Side-chain replacements in a nanobody against a Flavobacterium TonB C-terminal domain-containing protein

Target sequence: MQNFLFLAIALFAFQMVSAQESTNVQDETIYYTADLEVRPEFYGGMAIFIKFIGTNYQVPDVKNLNGKVLVTFVVEKDGSLTNFKVRKDLGYGTGDEAIRVLKLSPKWKPGVLNGKNVRCAYSLPINVMGKL

Starting nanobody: QVQLVESGGGLVQAGGSLRLSCAASGSISRFGWLGWYRQAPGKQRELVAVIYNKYLRFYADSVEGRSTISSDNAKNTVYLQLSSLKPEDTAVYYCNAEGPPDDWDSDDYDYWGQGTQVTVSS

Co-folded model of the target and the binder:
């Protein structure tokens, strides 16, 4: 009789822990910009974001460098940028330079869905036309 | 003072192409920002494409992969090539140039053209 009671209490505690873990998993969803009511935005808007990138991005001194550098990252619910990945690179450190510059960014305005700030995947293409 | 004059707009069938031109009355090589914006009826003006500091090009998501911005410093002209045109591309397109003034005490860093209409029919 005593061992049966301890087993029942342990089962209740296990269920409470599992329920809280399931609830927390739903908060980790990452949305795409196309699915949002309000897309995430750099402070001051797209033109200011481009000026931020252009002011800080160092193009390597390589002749005939021409193409797209593609970086993805997450704009968090608090506007911080995380989970940087180079998806396309031209070599010569062009992808890593994009990440370096993005890590200098102030917090963004986060994306909004159903009236709430959400995590959002963001894709940034930088088209480079090098010297010559 | 620099004047910007756009041309090359018009009526185009969906799937077609256009090249917009922006002729400047002075040298464009001094500008760190040479851009194209557009404004559709009832919408805010939005950035379409920009050349930043000669080496970097940026495109709005809506035109990425089907537009090319370029410049010809000898002709003081900025171009926007649009292809695979959609009815959603219907707008007035504006040329913009920004940069430090030649004269350090000038307050005007921001030059705009009058706009050119692009209409895409289905």
């Amino acid at each position: 009789m005593q061992n049966f009671l301890f087993l029942a209490i342990a089962l209740f505690a296990f269920q409470m822990v599992s329920a809280q873990e399931s609830t927390n998993v739903q908060d980790e969803t990452i949305y795409y910009t196309a699915d949002l009511e309000v897309r995430p935005e750099f402070y001051g808007g797209m033109a200011i974001f481009i000026k931020f990138i252009g002011t800080n991005y160092q193009v390597p001194d390589v002749k005939n460098l021409n193409g797209k550098v593609l970086v993805t990252f997450v704009v968090e619910k608090d506007g911080s940028l995380t989970n940087f990945k180079v998806r396309k690179d031209l070599g010569y450190g062009t992808g890593d330079e994009a990440i370096r510059v993005l890590k200098l960014s102030p917090k963004w305005k986060p994306g909004v869905l159903n009236g709430k700030n959400v995590r959002c995947a963001y894709s940034l293409p930088i088209n480079v036309m090098g010297k010559l | 003072q620099v004047q910007l004059v756009e041309s090359g707009g018009g009526l185009v069938q969906a799937g077609g192409s256009l090249r917009l031109s922006c002729a400047a009355s002075g040298s464009i090589s001094r500008f760190g920002w040479l851009g194209w914006y557009r404004q559709a009826p009832g919408k805010q003006r939005e950035l379409v494409a920009v050349i930043y500091n000669k080496y970097l090009r940026f495109y709005a998501d809506s035109v990425e992969g089907r537009s090319t911005i370029s410049s010809d410093n000898a002709k003081n002209t900025v171009y926007l090539q649009l292809s695979s045109l959609k009815p959603e591309d219907t707008a007035v397109y504006y040329c913009n140039a920004e940069g430090p003034p030649d004269d350090w005490d000038s307050d005007d860093y921001d030059y705009w053209g009058q706009g050119t209409q692009v209409t895409v029919s289905s």

The site on the target combines a helical stretch from M46 to T55, a strand from P125 to M129, and nearby residues including Y57, V59 and K68. The nanobody meets it mainly through CDR2, with help from W33 in CDR1, E64 in the framework and E98 in CDR3. Numbering runs sequentially along each chain and follows no antibody scheme.

Every structure and binding outcome here is a computer prediction, not a measurement. Each mutant is built on and compared with the reference, the best design up to that point, beginning with the starting nanobody.

Grafting V50->L onto the reference greatly loosens its predicted grip on the target. Binder V50, in CDR2, rests against I50 of the target helix, and with leucine the complex cannot be placed reliably. Both side chains are hydrophobic, so the likely problem is fitting a longer one into the same space.

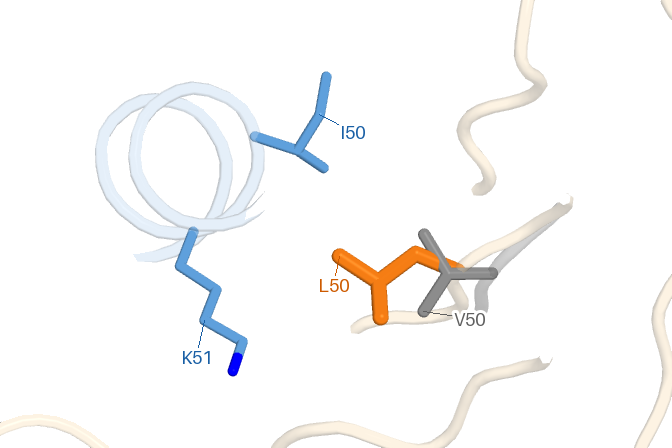
V50->L beside target I50 and K51, with the old side chain gray, the new one orange and target residues blue. These views use one predicted model apiece and draw its polar contacts as dashes; the text counts only contacts that most of the models share.

The predicted effect of Y55->S with F58->L, both in CDR2, is strongly detrimental. Binder Y55 shares a backbone hydrogen bond with target M129 and touches G130, while binder F58 lies against target I50, I53 and I126, bridging helix and strand. The mutant has no dependable binding mode. Losing two aromatic rings probably costs contact surface, but the blame cannot be divided between them.

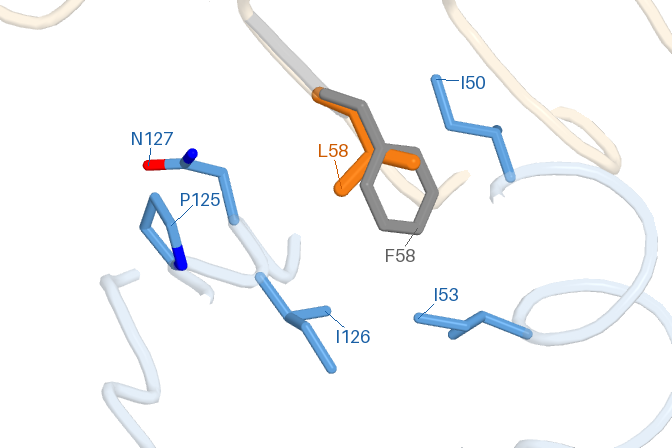
F58->L overlaid on the reference pose, near target I50, I53, I126 and N127.

Carrying G32->D, the binder is expected to attach less firmly. This CDR1 glycine makes no lasting contact with the target and the mutant's placement is uncertain, so contacts do not explain the loss. An added side chain may disturb the loop next to binder W33, which touches target A47, I50 and K51.

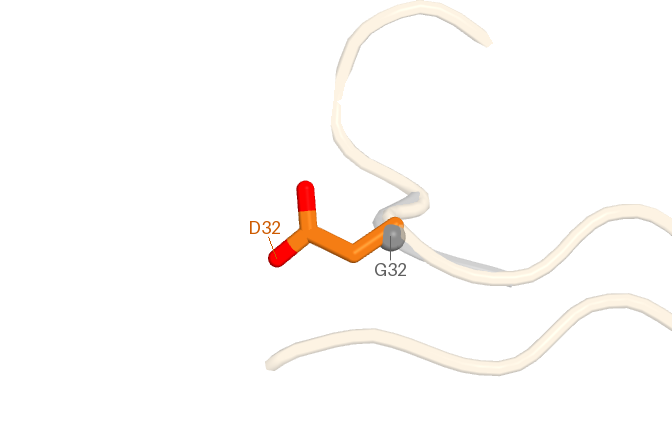
G32->D overlaid on the reference pose, with no target residue close enough to draw.

In terms of predicted binding, L56->V with R57->H is neither a gain nor a loss. In the reference, CDR2's L56 nestles among target Y57, V59 and V128, while binder R57 pairs its backbone with target N127 and leans on M129. The mutant docks differently, with V56 just grazing target M46 and H57 making no consistent contact. The tie therefore says little about how these residues suit the original arrangement, and the reference stays.

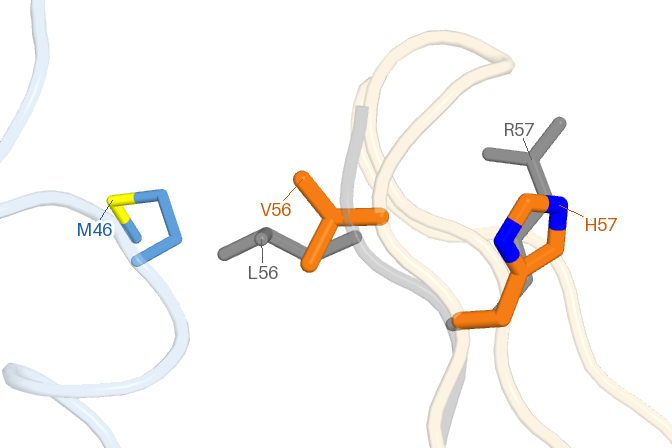
L56->V and R57->H near target M46, with the old binder overlaid on the new pose.

Here is what N53->D with E98->D does to this binder: it lowers predicted affinity. Binder N53, in CDR2, only brushes target G54, whereas E98 forms a salt bridge with target K51. No trustworthy pose emerges for the mutant. The shorter acid at 98 may not reach the lysine, though the new charge at 53 could also be responsible.

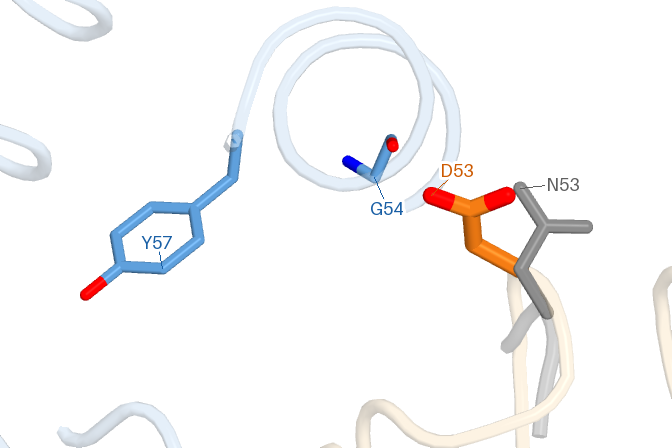
N53->D overlaid on the reference pose, near target G54 and Y57.

For this binder, Y55->R helps predicted binding. Arginine keeps the backbone hydrogen bond to target M129 and trades the contact with G130 for contacts with V59 and K131. Its long aliphatic stem plausibly supplies enough packing to offset the like charge of K131. Elsewhere, binder Y52 and R57 add hydrogen bonds to target T55 and N127 respectively, and binder W104 reaches target K51. This mutant becomes the reference.

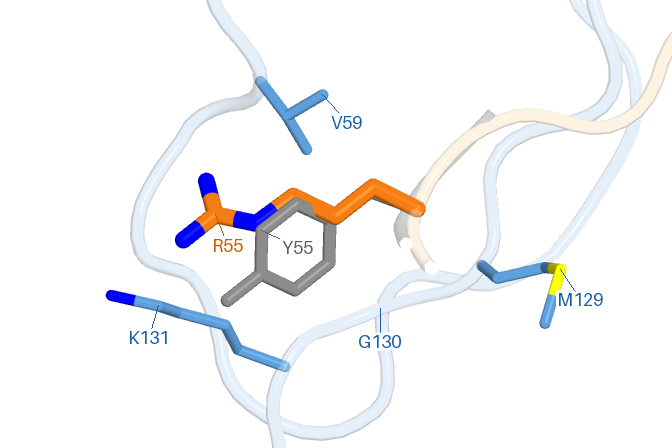
Y55->R with target V59, M129, G130 and K131.

Grafting R55->L and R57->K onto the new reference sharply weakens its modelled hold. The two arginines contact target V59, N127, M129 and K131 between them, and the mutant finds no convincing pose. Their hydrogen bonds use backbone atoms that the new residues also have, which suggests that side chains matter in seating this segment. Neither replacement can be singled out.

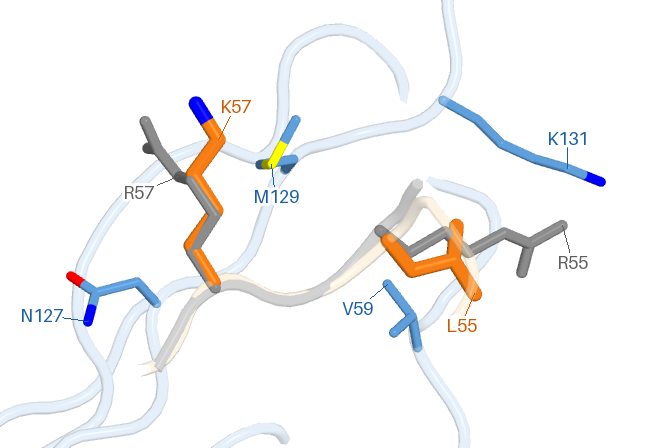
R55->L and R57->K overlaid on the reference pose, near target V59, N127, M129 and K131.

The effect of F58->W on computed binding is neutral. Tryptophan keeps the contact with target I50 and picks up M46, but gives up I53 and I126. Binder L47, I51 and Y52 gain contacts, while binder V50 loses its own and Y52 loses its hydrogen bonds to target T55. The larger ring seems to be accommodated by a shift whose gains and losses cancel. F58 stays.

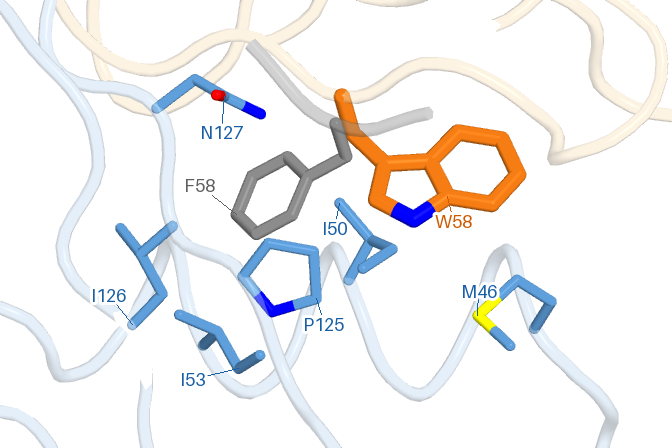
F58->W among target M46, I50, I53 and I126.

Carrying K54->R, the binder is predicted to attach about as firmly as before. Either side chain at this CDR2 position only skims target M129, so exchanging one positive residue for another at the periphery changes little. K54 is kept.

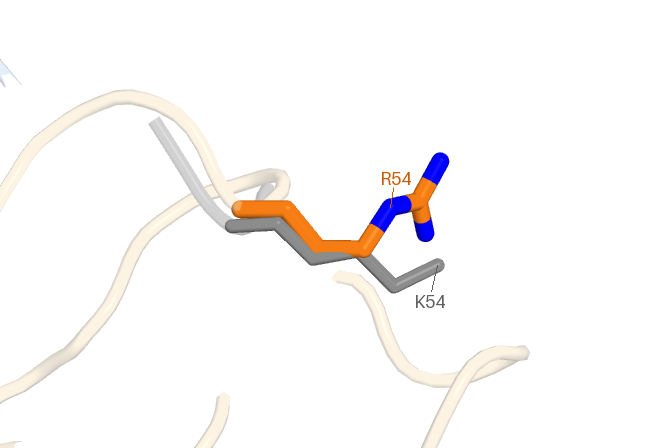
K54->R, with no target residue close enough to draw.

In terms of predicted binding, F58->I is a large step backward. The phenylalanine spans target I50, I53 and I126, and with isoleucine the docking becomes unreliable. Hydrophobicity alone appears insufficient here: a short, branched side chain probably cannot cover what a flat ring does.

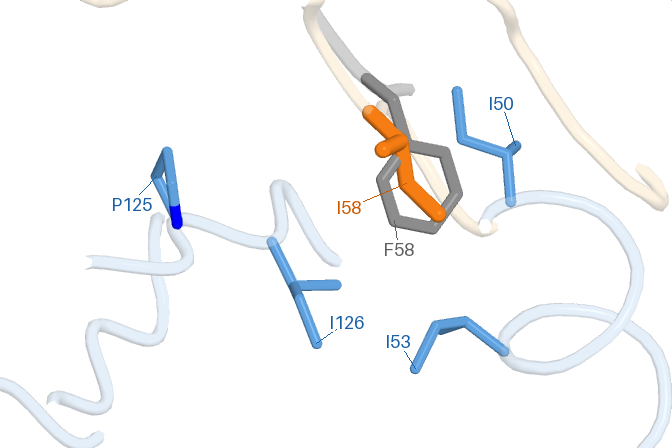
F58->I overlaid on the reference pose, near target I50, I53, P125 and I126.

Here is what Y52->W does: it raises predicted affinity. This CDR2 tyrosine touches target G54 and hydrogen-bonds to T55. Tryptophan instead lies along target K51, G54 and T55 and hydrogen-bonds to the backbone of G54. Glycine leaves an open patch on the helix, which the broader ring plausibly covers better. The mutant becomes the reference.

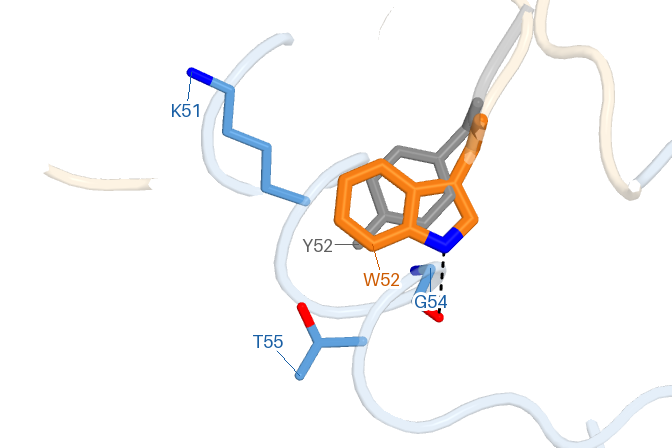
Y52->W against target K51, G54 and T55.

For this binder, L56->I severely hinders predicted binding. Leucine fits among target Y57, V59 and V128, whereas its isomer yields no credible complex. Branching next to the backbone may spoil that fit. Valine branches in the same way, and the earlier mutant containing it also left this patch, though it carried a second replacement.

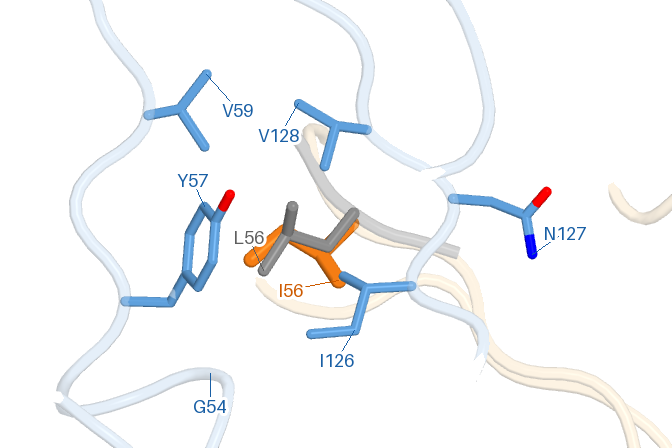
L56->I overlaid on the reference pose, near target Y57, V59 and V128.

Grafting F58->Y onto the reference greatly loosens its expected grip, and the mutant's position is unresolved. The only addition is a hydroxyl, on a ring that sits against target I50, I53 and I126. Since the bulkier tryptophan is tolerated, burying a polar tip among these isoleucines is a likelier cause than size alone.

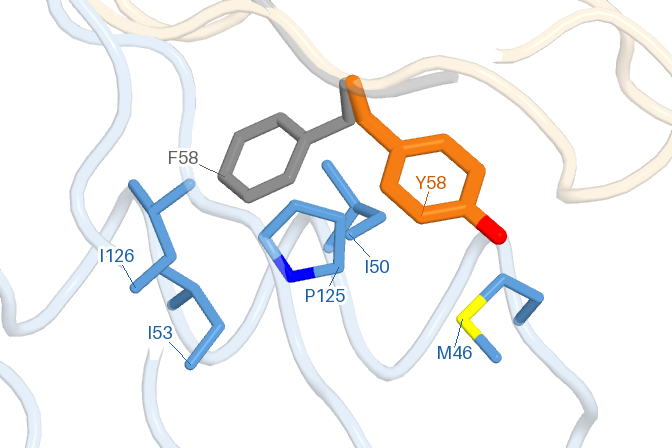
F58->Y overlaid on the reference pose, near target M46, I50, I53 and I126.

The predicted effect of R57->S with S106->P is strongly favorable. Serine preserves the backbone pairing with target N127 and the contact with M129, and shows a further backbone hydrogen bond to N127. Binder I51 now touches target M129, while binder Y59 lets go of N127. Position 106, in CDR3, has no persistent target contact before or after. A small residue at 57 may let CDR2 settle against the strand, and proline may stiffen CDR3, but their contributions are not separated. Both are carried into the new reference.

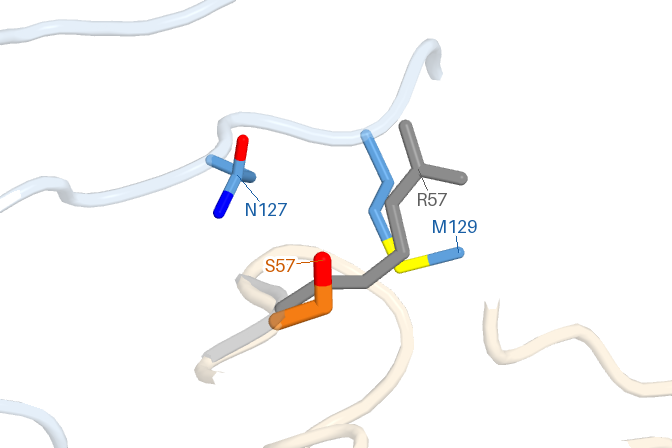
R57->S beside target N127 and M129.

Carrying W52->Y, the binder is expected to attach much less firmly. Tyrosine still touches target K51 and G54, but hydrogen-bonds to T55 in place of the G54 backbone, and binder Y59 regains target N127. These modest shifts do not fully explain so large a loss, yet the reversion supports the preference for tryptophan in a second background. W52 stays.

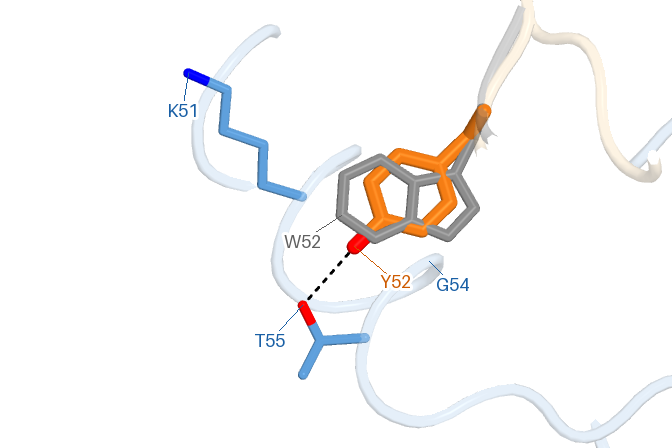
W52->Y against target K51, G54 and T55.

The best design overall carries Y52->W, Y55->R, R57->S and S106->P. It is predicted to bind far better than the starting nanobody, with a confidently modelled interface.

Final nanobody: QVQLVESGGGLVQAGGSLRLSCAASGSISRFGWLGWYRQAPGKQRELVAVIWNKRLSFYADSVEGRSTISSDNAKNTVYLQLSSLKPEDTAVYYCNAEGPPDDWDPDDYDYWGQGTQVTVSS

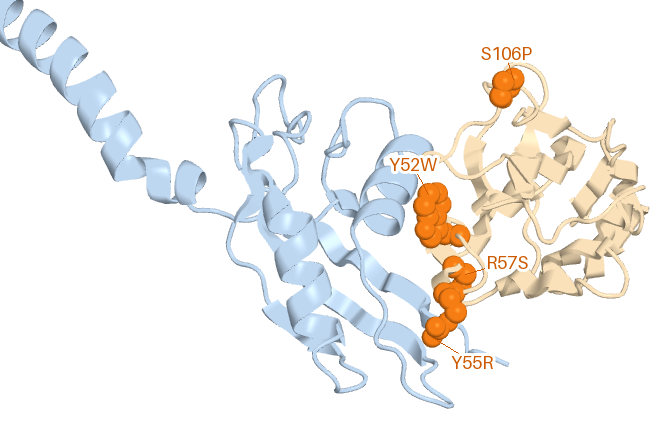
The final complex, with the target pale blue, the binder pale orange and side chains that differ from the start as orange spheres.

Against this target, the predictions favor a CDR2 that covers the helix while hydrogen-bonding through its backbone to N127 and M129 of the strand. On the binder, that means tryptophan at 52 over target G54, arginine at 55 reaching target V59 and K131, and leucine at 56 among target Y57, V59 and V128. Position 58 calls for an aromatic ring without a hydroxyl near target I50, with phenylalanine and tryptophan about equal. Serine at 57 is favored together with proline at 106.

Around this core, binder W33 and V50 cover target I50, and binder D61, E64 and E98 form salt bridges with target R39, K68 and K51 respectively, although those bridges are not tested individually. Binder position 54 accepts lysine or arginine. The predictions argue against leucine at 50, isoleucine at 56, isoleucine or tyrosine at 58, a return to tyrosine at 52, and aspartate at 32. Even chemically conservative replacements can be costly in the modelled core, where shape appears to matter as much as hydrophobicity.